Tuning an antibody interface against a DUF3293 domain-containing protein

The target is a DUF3293 domain-containing protein, with the sequence: MSQREAALLQAYRETDYRVRLAGGGHASIHIGHALPAALQAPPEGGGFLTAWNPDSEPRSRADNRQAQRQLLQQLQTLPGCQWRAGLGIGRTGWHEASLWITGLTAIQLDRLAVQYGQRAWVGTDADGKAVLRFSGELAQQAATA

The starting antibody Fv, with its heavy chain (HC) and light chain (LC) each numbered sequentially, is: VH: QVQLQESGPGLVAPSQSLSITCTVSGFSLTKSIVNWVRQPPGKGLEWLGMIVFGGNTAYNSALKSRLSISKDNSKSQVFLKMNSLHTDDTARYYCAREKRERFPYWGQGTTVTVSS VL: DIVLTQSPASLSASVGETVTITCRASGNVSKILAWYQQKQGKSPQLLVYYANKLADGVPSRFSGSGSGTQYSLKINSLQPDDFGSYYCQHTYDDSTFGGGTKLEIK

Predicted structure:
């Protein structure tokens, strides 16, 4: 693992990916750890994604709300797709409205991350642990396989 | 509008330390990666290191013992420090914002001359 | 560390010609390779990323190609504004730049 990869992974591991639970309260997803049982995630897991601030460029609150509505409308067209409200909370106090999304494949989630200009998103690995996914890598691998 | 502006000392004596400030606007350091690159007069580009949004760093392995990169998110500033300067450290120093493994935004650079 | 070797180191060409600059990596960089143009006294400007993706606002006469360890930048129909220095860069792991290619008007 290069110094660059180690630096990036550590920064993402320090982020709290918080999901609002149906009965109230929150569950926190942390990269490198099993998904919290309170999420009641399906066996294939899910993805944590935002439409805010594409390309890490600040947008107005109105623009970010519009992008999030667009993402939600798109999810509503996908059979079997479910979501819950989430919040990404960085060590330095930044936060972004986000979604915990289930019922999609990892490739579908990766394509959404690319569509909404996100550098990375939080997926689920084969062991049920939260894993960092760089946007576009899964979709690119599928296209070349 | 994404902008980066480097500010440095201009002239520094050998064996002393170099400090350069990169002031940024149009993007958030809490979600961004900033790289430092230098260019000696008449020569090519040399990557120095980077700082990611969480504050972790990576450095050019040949220079790592002399380099330190840090930032102040509230001031929108990234700092480069290099110790034990040699005349070979004379260069134009750039900060650049990284976007998915390429650098589309660069500052104008600041020239640092190391001379007695 | 992966070393990038550019060739040629310098090149003279006339307006309207087509030129190709090569970049060879000492290890596989999996298309995580970018090209920059730098005019004298100016900051580098991104031309190509991921080996063959054109950056915003870059004319289509620029194109990149390659995979693995061998990459090229092609400039069709050279314009007066295209003269300057060109650098390849990988960010497959800790980043490095090629030595540069100076493109001069003949």
């Amino acid at each position: 693992m290069s110094q660059r990869e180690a630096a990036l992974l550590q920064a993402y591991r320090e982020t709290d990916y918080r999901v609002r639970l149906a009965g109230g309260g929150h569950a926190s997803i942390h990269i490198g750890h099993a998904l919290p049982a309170a999420l009641q995630a399906p066996p294939e897991g899910g993805g944590f994604l935002t439409a805010w601030n594409p390309d890490s460029e600040p947008r107005s609150r109105a623009d970010n709300r519009q992008a999030q509505r667009q993402l939600l409308q798109q999810l509503q067209t996908l059979p079997g797709c479910q979501w819950r409200a989430g919040l990404g909370i960085g060590r330095t106090g930044w936060h972004e409205a986000s979604l915990w999304i289930t019922g999609l494949t990892a490739i579908q989630l990766d394509r959404l991350a690319v569509q909404y200009g996100q550098r990375a998103w939080v997926g689920t690995d084969a062991d049920g642990k939260a894993v960092l996914r760089f946007s576009g890598e899964l979709a690119q691998q599928a296209a070349t396989a | 509008q994404v902008q980066l502006q480097e500010s440095g000392p201009g002239l520094v004596a050998p064996s002393q330390s170099l400090s350069i400030t990169c002031t940024v606007s149009g993007f958030s350091l809490t979600k961004s990666i900033v790289n430092w690159v230098r260019q000696p007069p008449g020569k090519g580009l040399e990557w120095l290191g980077m700082i990611v949004f969480g504050g972790n760093t990576a450095y050019n392995s040949a220079l790592k013992s002399r380099l330190s990169i840090s930032k102040d998110n509230s001031k929108s500033q990234v700092f480069l420090k290099m110790n034990s300067l040699h005349t070979d450290d004379t260069a134009r120093y750039y900060c650049a914002r990284e976007k998915r493994e390429r650098f589309p935004y660069w500052g104008q650079g600041t020239t640092v001359t190391v001379s007695s | 560390d992966i070393v990038l070797t550019q060739s040629p180191a310098s090149l003279s060409a006339s307006v309207g010609e087509t030129v190709t600059i090569t970049c060879r990596a000492s290890g596989n960089v999996s298309k995580i390779l970018a090209w920059y143009q730098q005019k004298q006294g100016k900051s580098p400007q991104l031309l190509v990323y991921y080996a063959n993706k054109l950056a915003d606002g870059v004319p289509s006469r620029f194109s990149g190609s390659g995979s693995g360890t061998q990459y090229s930048l092609k400039i069709n129909s050279l314009q007066p504004d295209d003269f300057g220095s060109y650098y390849c860069q990988h960010t497959y792991d800790d980043s490095t730049f090629g030595g540069g290619t100076k493109l001069e008007i003949k």

All structures and effects described here are computed, and none is confirmed by experiment.

The first trial combines HC G26→E in CDR-H1 with HC R97→T in CDR-H3. HC G26 grazes target P58, while HC R97 forms a salt bridge with target E57 and a hydrogen bond to the backbone of target D55. Applied to this binder, the pair is predicted to be neutral for binding, so the starting design remains the template, the best design so far. Neither new residue holds a steady contact, which suggests that this salt bridge is dispensable here.

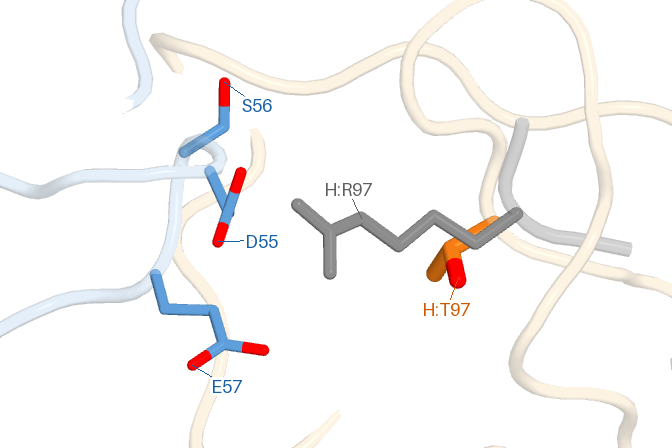
HC R97→T is shown near target D55, S56 and E57, with the old side chain gray, the new one orange and target residues blue. Dashes in these pictures mark polar contacts in a single prediction; the text counts only contacts that most of the models share.

The second trial makes HC G26→F and HC F27→L. Both original residues brush target P58, and HC F27 also brushes target S56. With these mutations, the modelled interaction is essentially undisturbed, and the template stands. The replacements make the same faint contacts, although HC R100 now rests against target R119. This edge of CDR-H1 probably lies too far out for side-chain size to matter much.

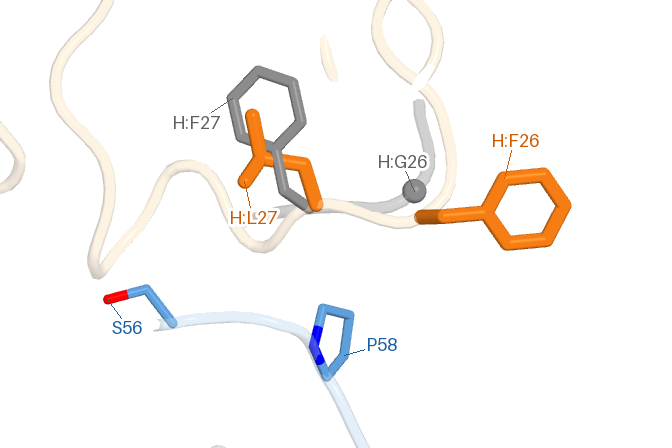
HC G26→F and HC F27→L are shown with target S56 and P58.

The third trial pairs HC G26→Y with HC T57→V in CDR-H2, where the threonine lightly touches target Q3 and A7. In terms of predicted binding, this is neither a gain nor a loss relative to the template, and it is set aside. The tyrosine finds no lasting partner, and the valine only skims target A7. Both positions appear peripheral.

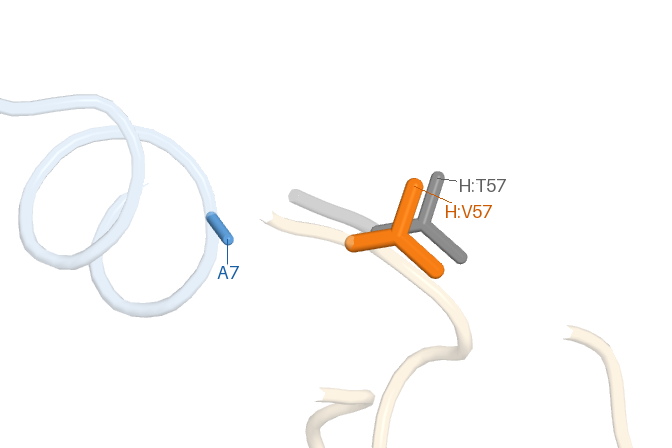
HC T57→V is shown beside target A7.

The fourth trial introduces HC K31→I in CDR-H1 and LC D93→S in CDR-L3. The lysine forms a salt bridge with target E96 and hydrogen-bonds through its backbone to target S56, while the aspartate grazes target S2 and R4. Should both mutations be made, recognition of the target is expected to improve, and this design becomes the template. HC I31 gives up the polar bonds and lies against target S56, while LC S93 keeps the same light contacts. Nonpolar packing may be worth more here than a flexible lysine's salt bridge, but the two mutations cannot be credited separately.

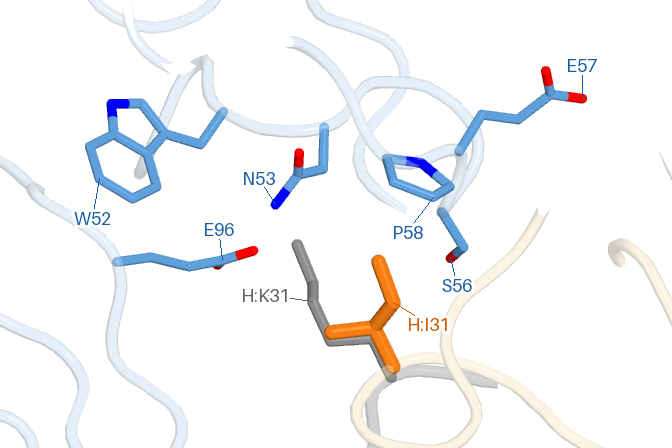
HC K31→I is shown among target W52, N53, S56, E57, P58 and E96.

The fifth trial makes HC Y59→L in CDR-H2, at a residue whose backbone hydrogen-bonds to target Q3. The likely effect is that binding gets neither stronger nor weaker, so the tyrosine stays. Leucine keeps the bond, which needs no particular side chain. Nearby, HC K64 releases target Q3, LC D94 gains a hydrogen bond to it, and HC A58 meets target R4, changes that may offset one another.

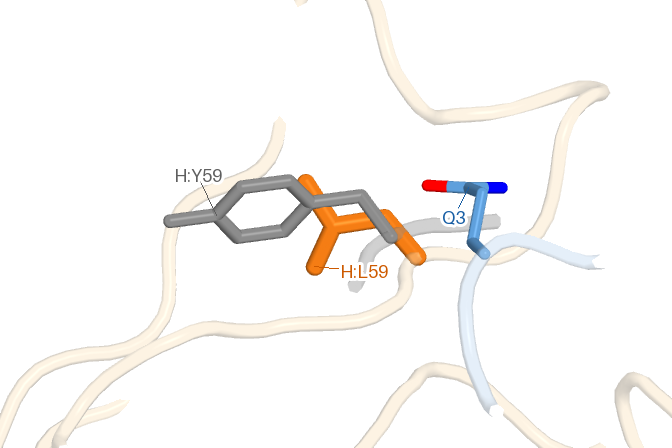
HC Y59→L is shown next to target Q3.

The sixth trial tests LC D94→T in CDR-L3. The aspartate sits against target Q3 and accepts hydrogen bonds from the backbone of target Q3 and R4. For this variant, the interface is predicted to bind worse, and the mutation is dropped. The complex is too uncertain for new contacts to be read. A carboxylate is well suited to capping exposed backbone NH groups at the start of a helix, and the shorter, neutral threonine probably cannot fill that role.

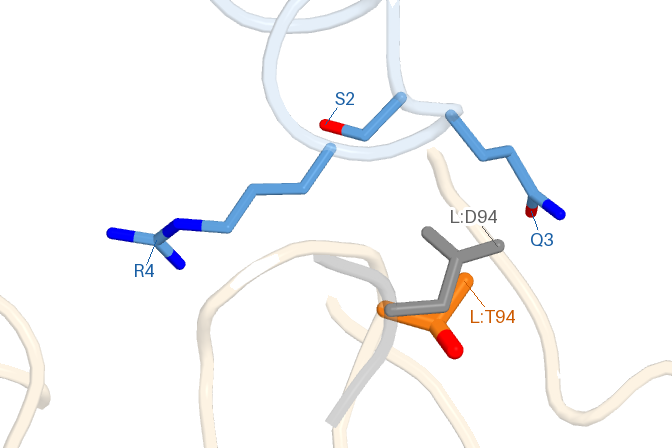
LC D94→T is shown with target S2, Q3 and R4.

The seventh trial changes CDR-H2 with HC F53→W and HC N56→Q. The phenylalanine lies on target A11 and Y12. The asparagine contacts target A7 and Q10 and hydrogen-bonds to the backbone of target A11. Applied to this binder, the mutations are predicted to be beneficial for binding, and both enter the template. The larger HC W53 now also covers target L8, while the longer HC Q56 lies along target A7, Q10 and A11 and hydrogen-bonds to target E14. Fuller coverage of this helix plausibly explains the gain, though either mutation could dominate.

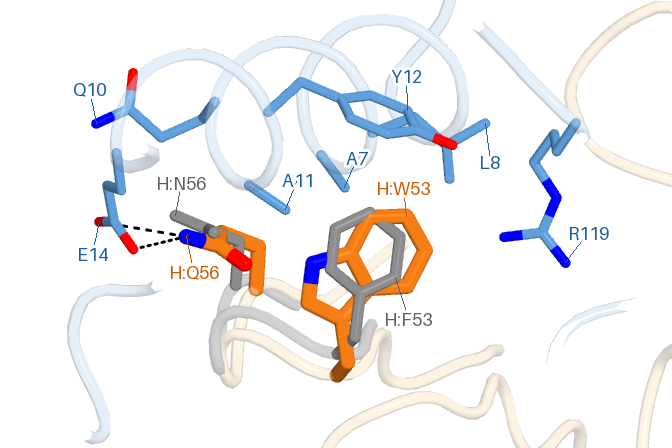
HC F53→W and HC N56→Q are shown with target A7, L8, Q10, A11, Y12, E14 and R119.

The eighth trial combines HC I31→Y with HC A58→H in CDR-H2. In the current template, the isoleucine nestles against target P58 and W94, and the alanine against target Q3. Due to these mutations, the modelled interaction is severely undermined, and both are discarded. No reliable arrangement of the complex emerges. Each mutation puts a ring where a smaller side chain already meets the target, so crowding at either site is a possible cause.

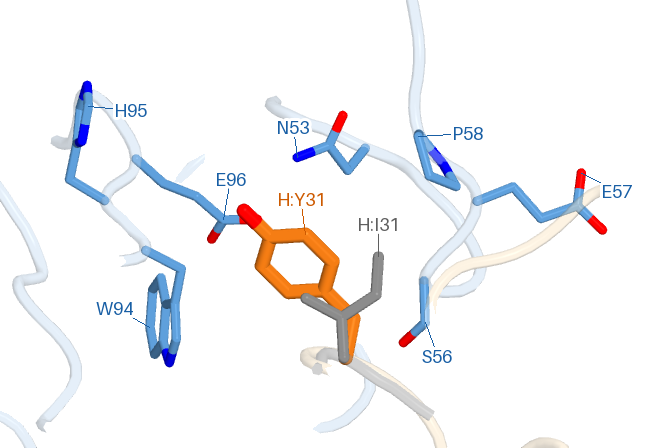
HC I31→Y is shown among target N53, S56, E57, P58, W94, H95 and E96.

The ninth trial makes HC R100→N in CDR-H3 and LC Y50→F in CDR-L2. The arginine hydrogen-bonds to target S135, and the tyrosine has no stable contact. In terms of predicted binding, the pair is neither an advance nor a step backward, leaving the template as it is. HC N100 merely brushes target D55 and R119, whereas LC F50 settles against target E137 and L138, and HC E101 meets target R4. The added packing may balance the lost hydrogen bond.

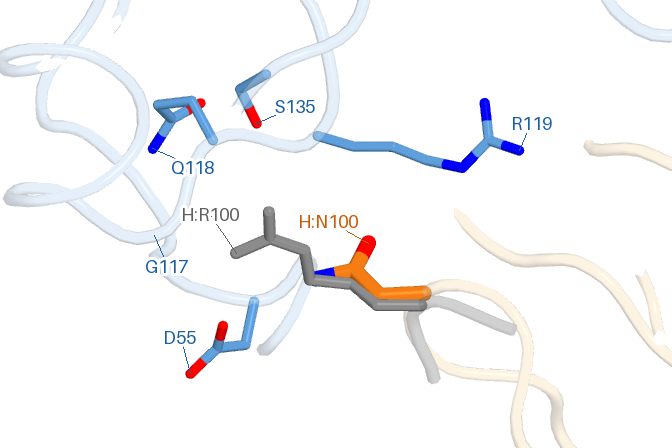
HC R100→N is shown with target D55, G117, Q118, R119 and S135.

The tenth trial pairs HC I31→P with LC T91→R in CDR-L3. The isoleucine contacts target P58 and W94, and the threonine lies against target R4. Should these mutations be made, recognition is expected to deteriorate, so neither is kept. LC R91 brings a positive charge close to target R4. HC P31 only grazes target R119, leaving target P58 and W94 to HC F27 and T30, and HC R100 loses its bond to target S135. Charge repulsion and disturbed loop packing are both plausible causes.

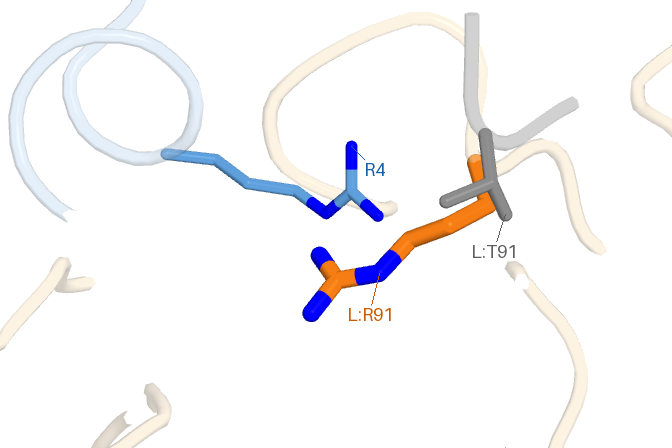
LC T91→R is shown beside target R4.

The eleventh trial tests LC Y50→V alone, replacing a tyrosine that lacks a steady partner. The likely effect is that binding gets stronger, and the valine joins the template. LC V50 rests against target E137, and HC E101 gains a salt bridge with target R119. Phenylalanine also reached target E137 in a variant with no net gain, so the benefit may owe something to the adjustment of CDR-H3.

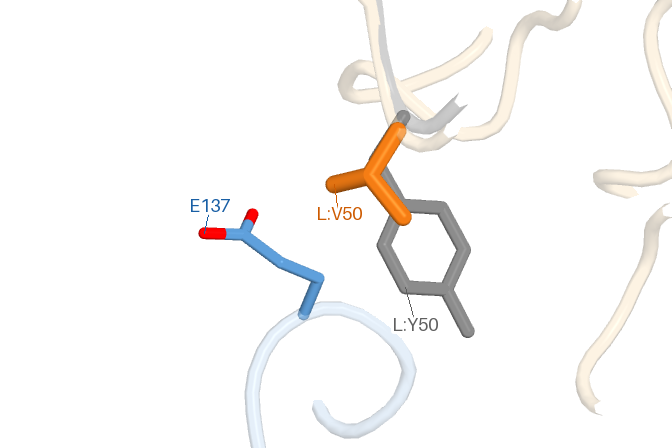
LC Y50→V is shown next to target E137.

The twelfth trial combines HC S32→L in CDR-H1 with LC V50→H. The serine skims target S56, and the valine contacts target E137. For this variant, the interface is predicted to bind far better, and it becomes the template. Neither new residue holds a steady contact with the target, so direct contacts do not explain the result. Elsewhere, HC T30 meets target T92, while HC R100 lies against target S56 and hydrogen-bonds to the backbone of target G117. One or both mutations may help position the neighboring loops.

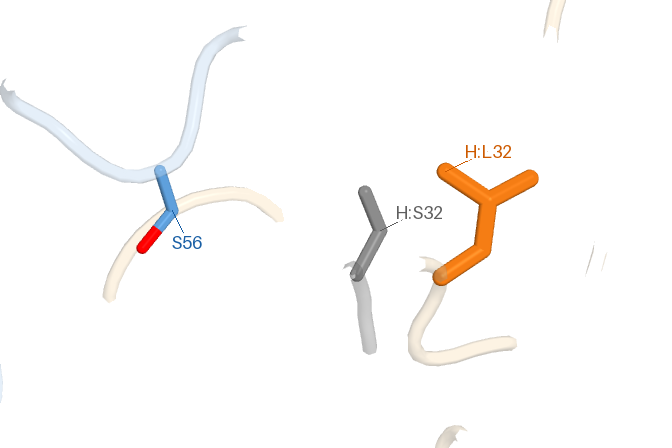
HC S32→L is shown near target S56.

The thirteenth trial makes LC S30→H in CDR-L1, where the serine lightly touches target E137 and Q140. Applied to this binder, the mutation is predicted to be neutral for binding, and it is not retained. Histidine makes the same glancing contacts, while LC K31 loses touch with target E137. This rim appears to contribute little.

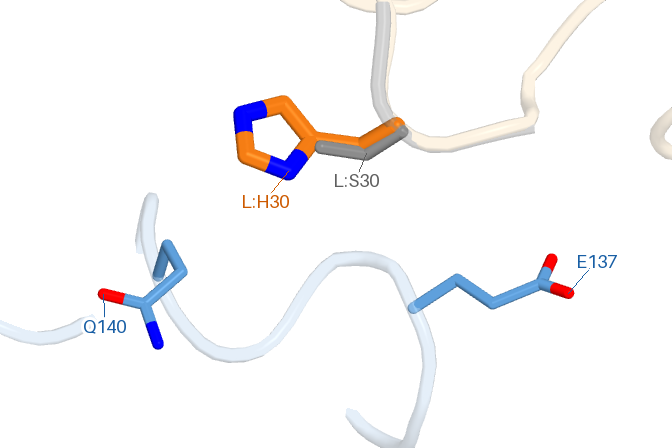
LC S30→H is shown with target E137 and Q140.

The fourteenth trial introduces HC R100→Y and LC H50→L. The arginine forms a salt bridge with target D55, bonds to the backbone of target G117 and contacts target S56 and the like-charged R119. The histidine has no steady partner. With these mutations, the modelled interaction is about as strong as before, so the template is unchanged. HC Y100 hydrogen-bonds to target Y12 and, through its backbone, to target R4, and lies against target R119, F134 and L138. LC L50 reaches target E137. However, HC E101 loses its salt bridge with target R4, and HC I31 leaves target P58, so one set of contacts seems to be traded for another of similar value.

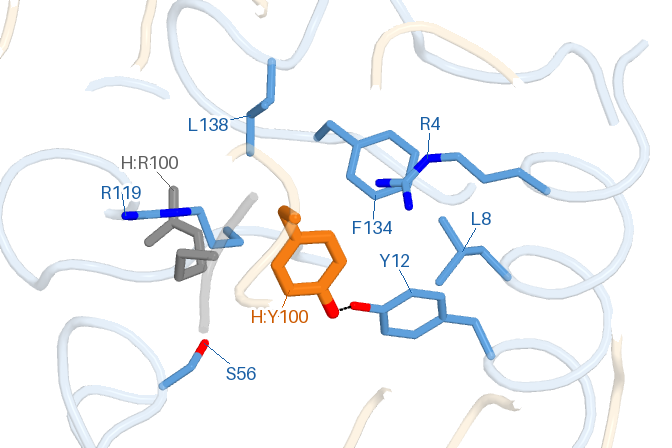
HC R100→Y is shown among target R4, L8, Y12, S56, R119, F134 and L138.

The best design overall comes from the twelfth trial and carries HC K31→I, S32→L, F53→W and N56→Q with LC Y50→H and D93→S. It is predicted to bind far better than the start, with a confidently modelled interface. Its sequence is: VH: QVQLQESGPGLVAPSQSLSITCTVSGFSLTILIVNWVRQPPGKGLEWLGMIVWGGQTAYNSALKSRLSISKDNSKSQVFLKMNSLHTDDTARYYCAREKRERFPYWGQGTTVTVSS VL: DIVLTQSPASLSASVGETVTITCRASGNVSKILAWYQQKQGKSPQLLVYHANKLADGVPSRFSGSGSGTQYSLKINSLQPDDFGSYYCQHTYSDSTFGGGTKLEIK

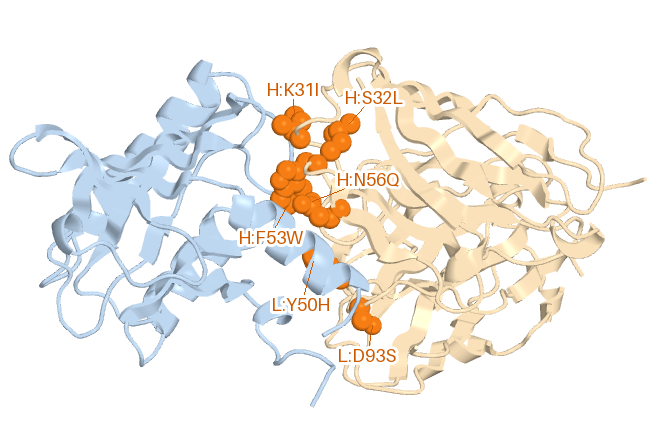
The final complex is shown with the target pale blue, the binder pale orange and the side chains that differ from the start as orange spheres.

The predictions favor a binder that grips the target's N-terminal helix. They keep an aspartate at LC 94 to cap the backbone of target Q3 and R4, with the acidic HC E98 and E101 around target R4. Along the helix, they favor a broad aromatic at HC 53 over target L8, A11 and Y12, together with a glutamine at HC 56 reaching target E14. At the target's D55–P58 loop, the best model places basic CDR-H3 residues against the acidic side chains and an isoleucine at HC 31 against target P58 and W94, although HC 97 and 100 tolerate the substitutions tried. Leucine at HC 32 and histidine at LC 50 are favored as a pair, apparently for indirect reasons.

The predictions disfavor threonine at LC 94 and, with less certainty because they were tested in pairs, arginine at LC 91, tyrosine or proline at HC 31, and histidine at HC 58. The mutations tried at HC 26, 27, 57 and 59 and at LC 30 offer no predicted gain.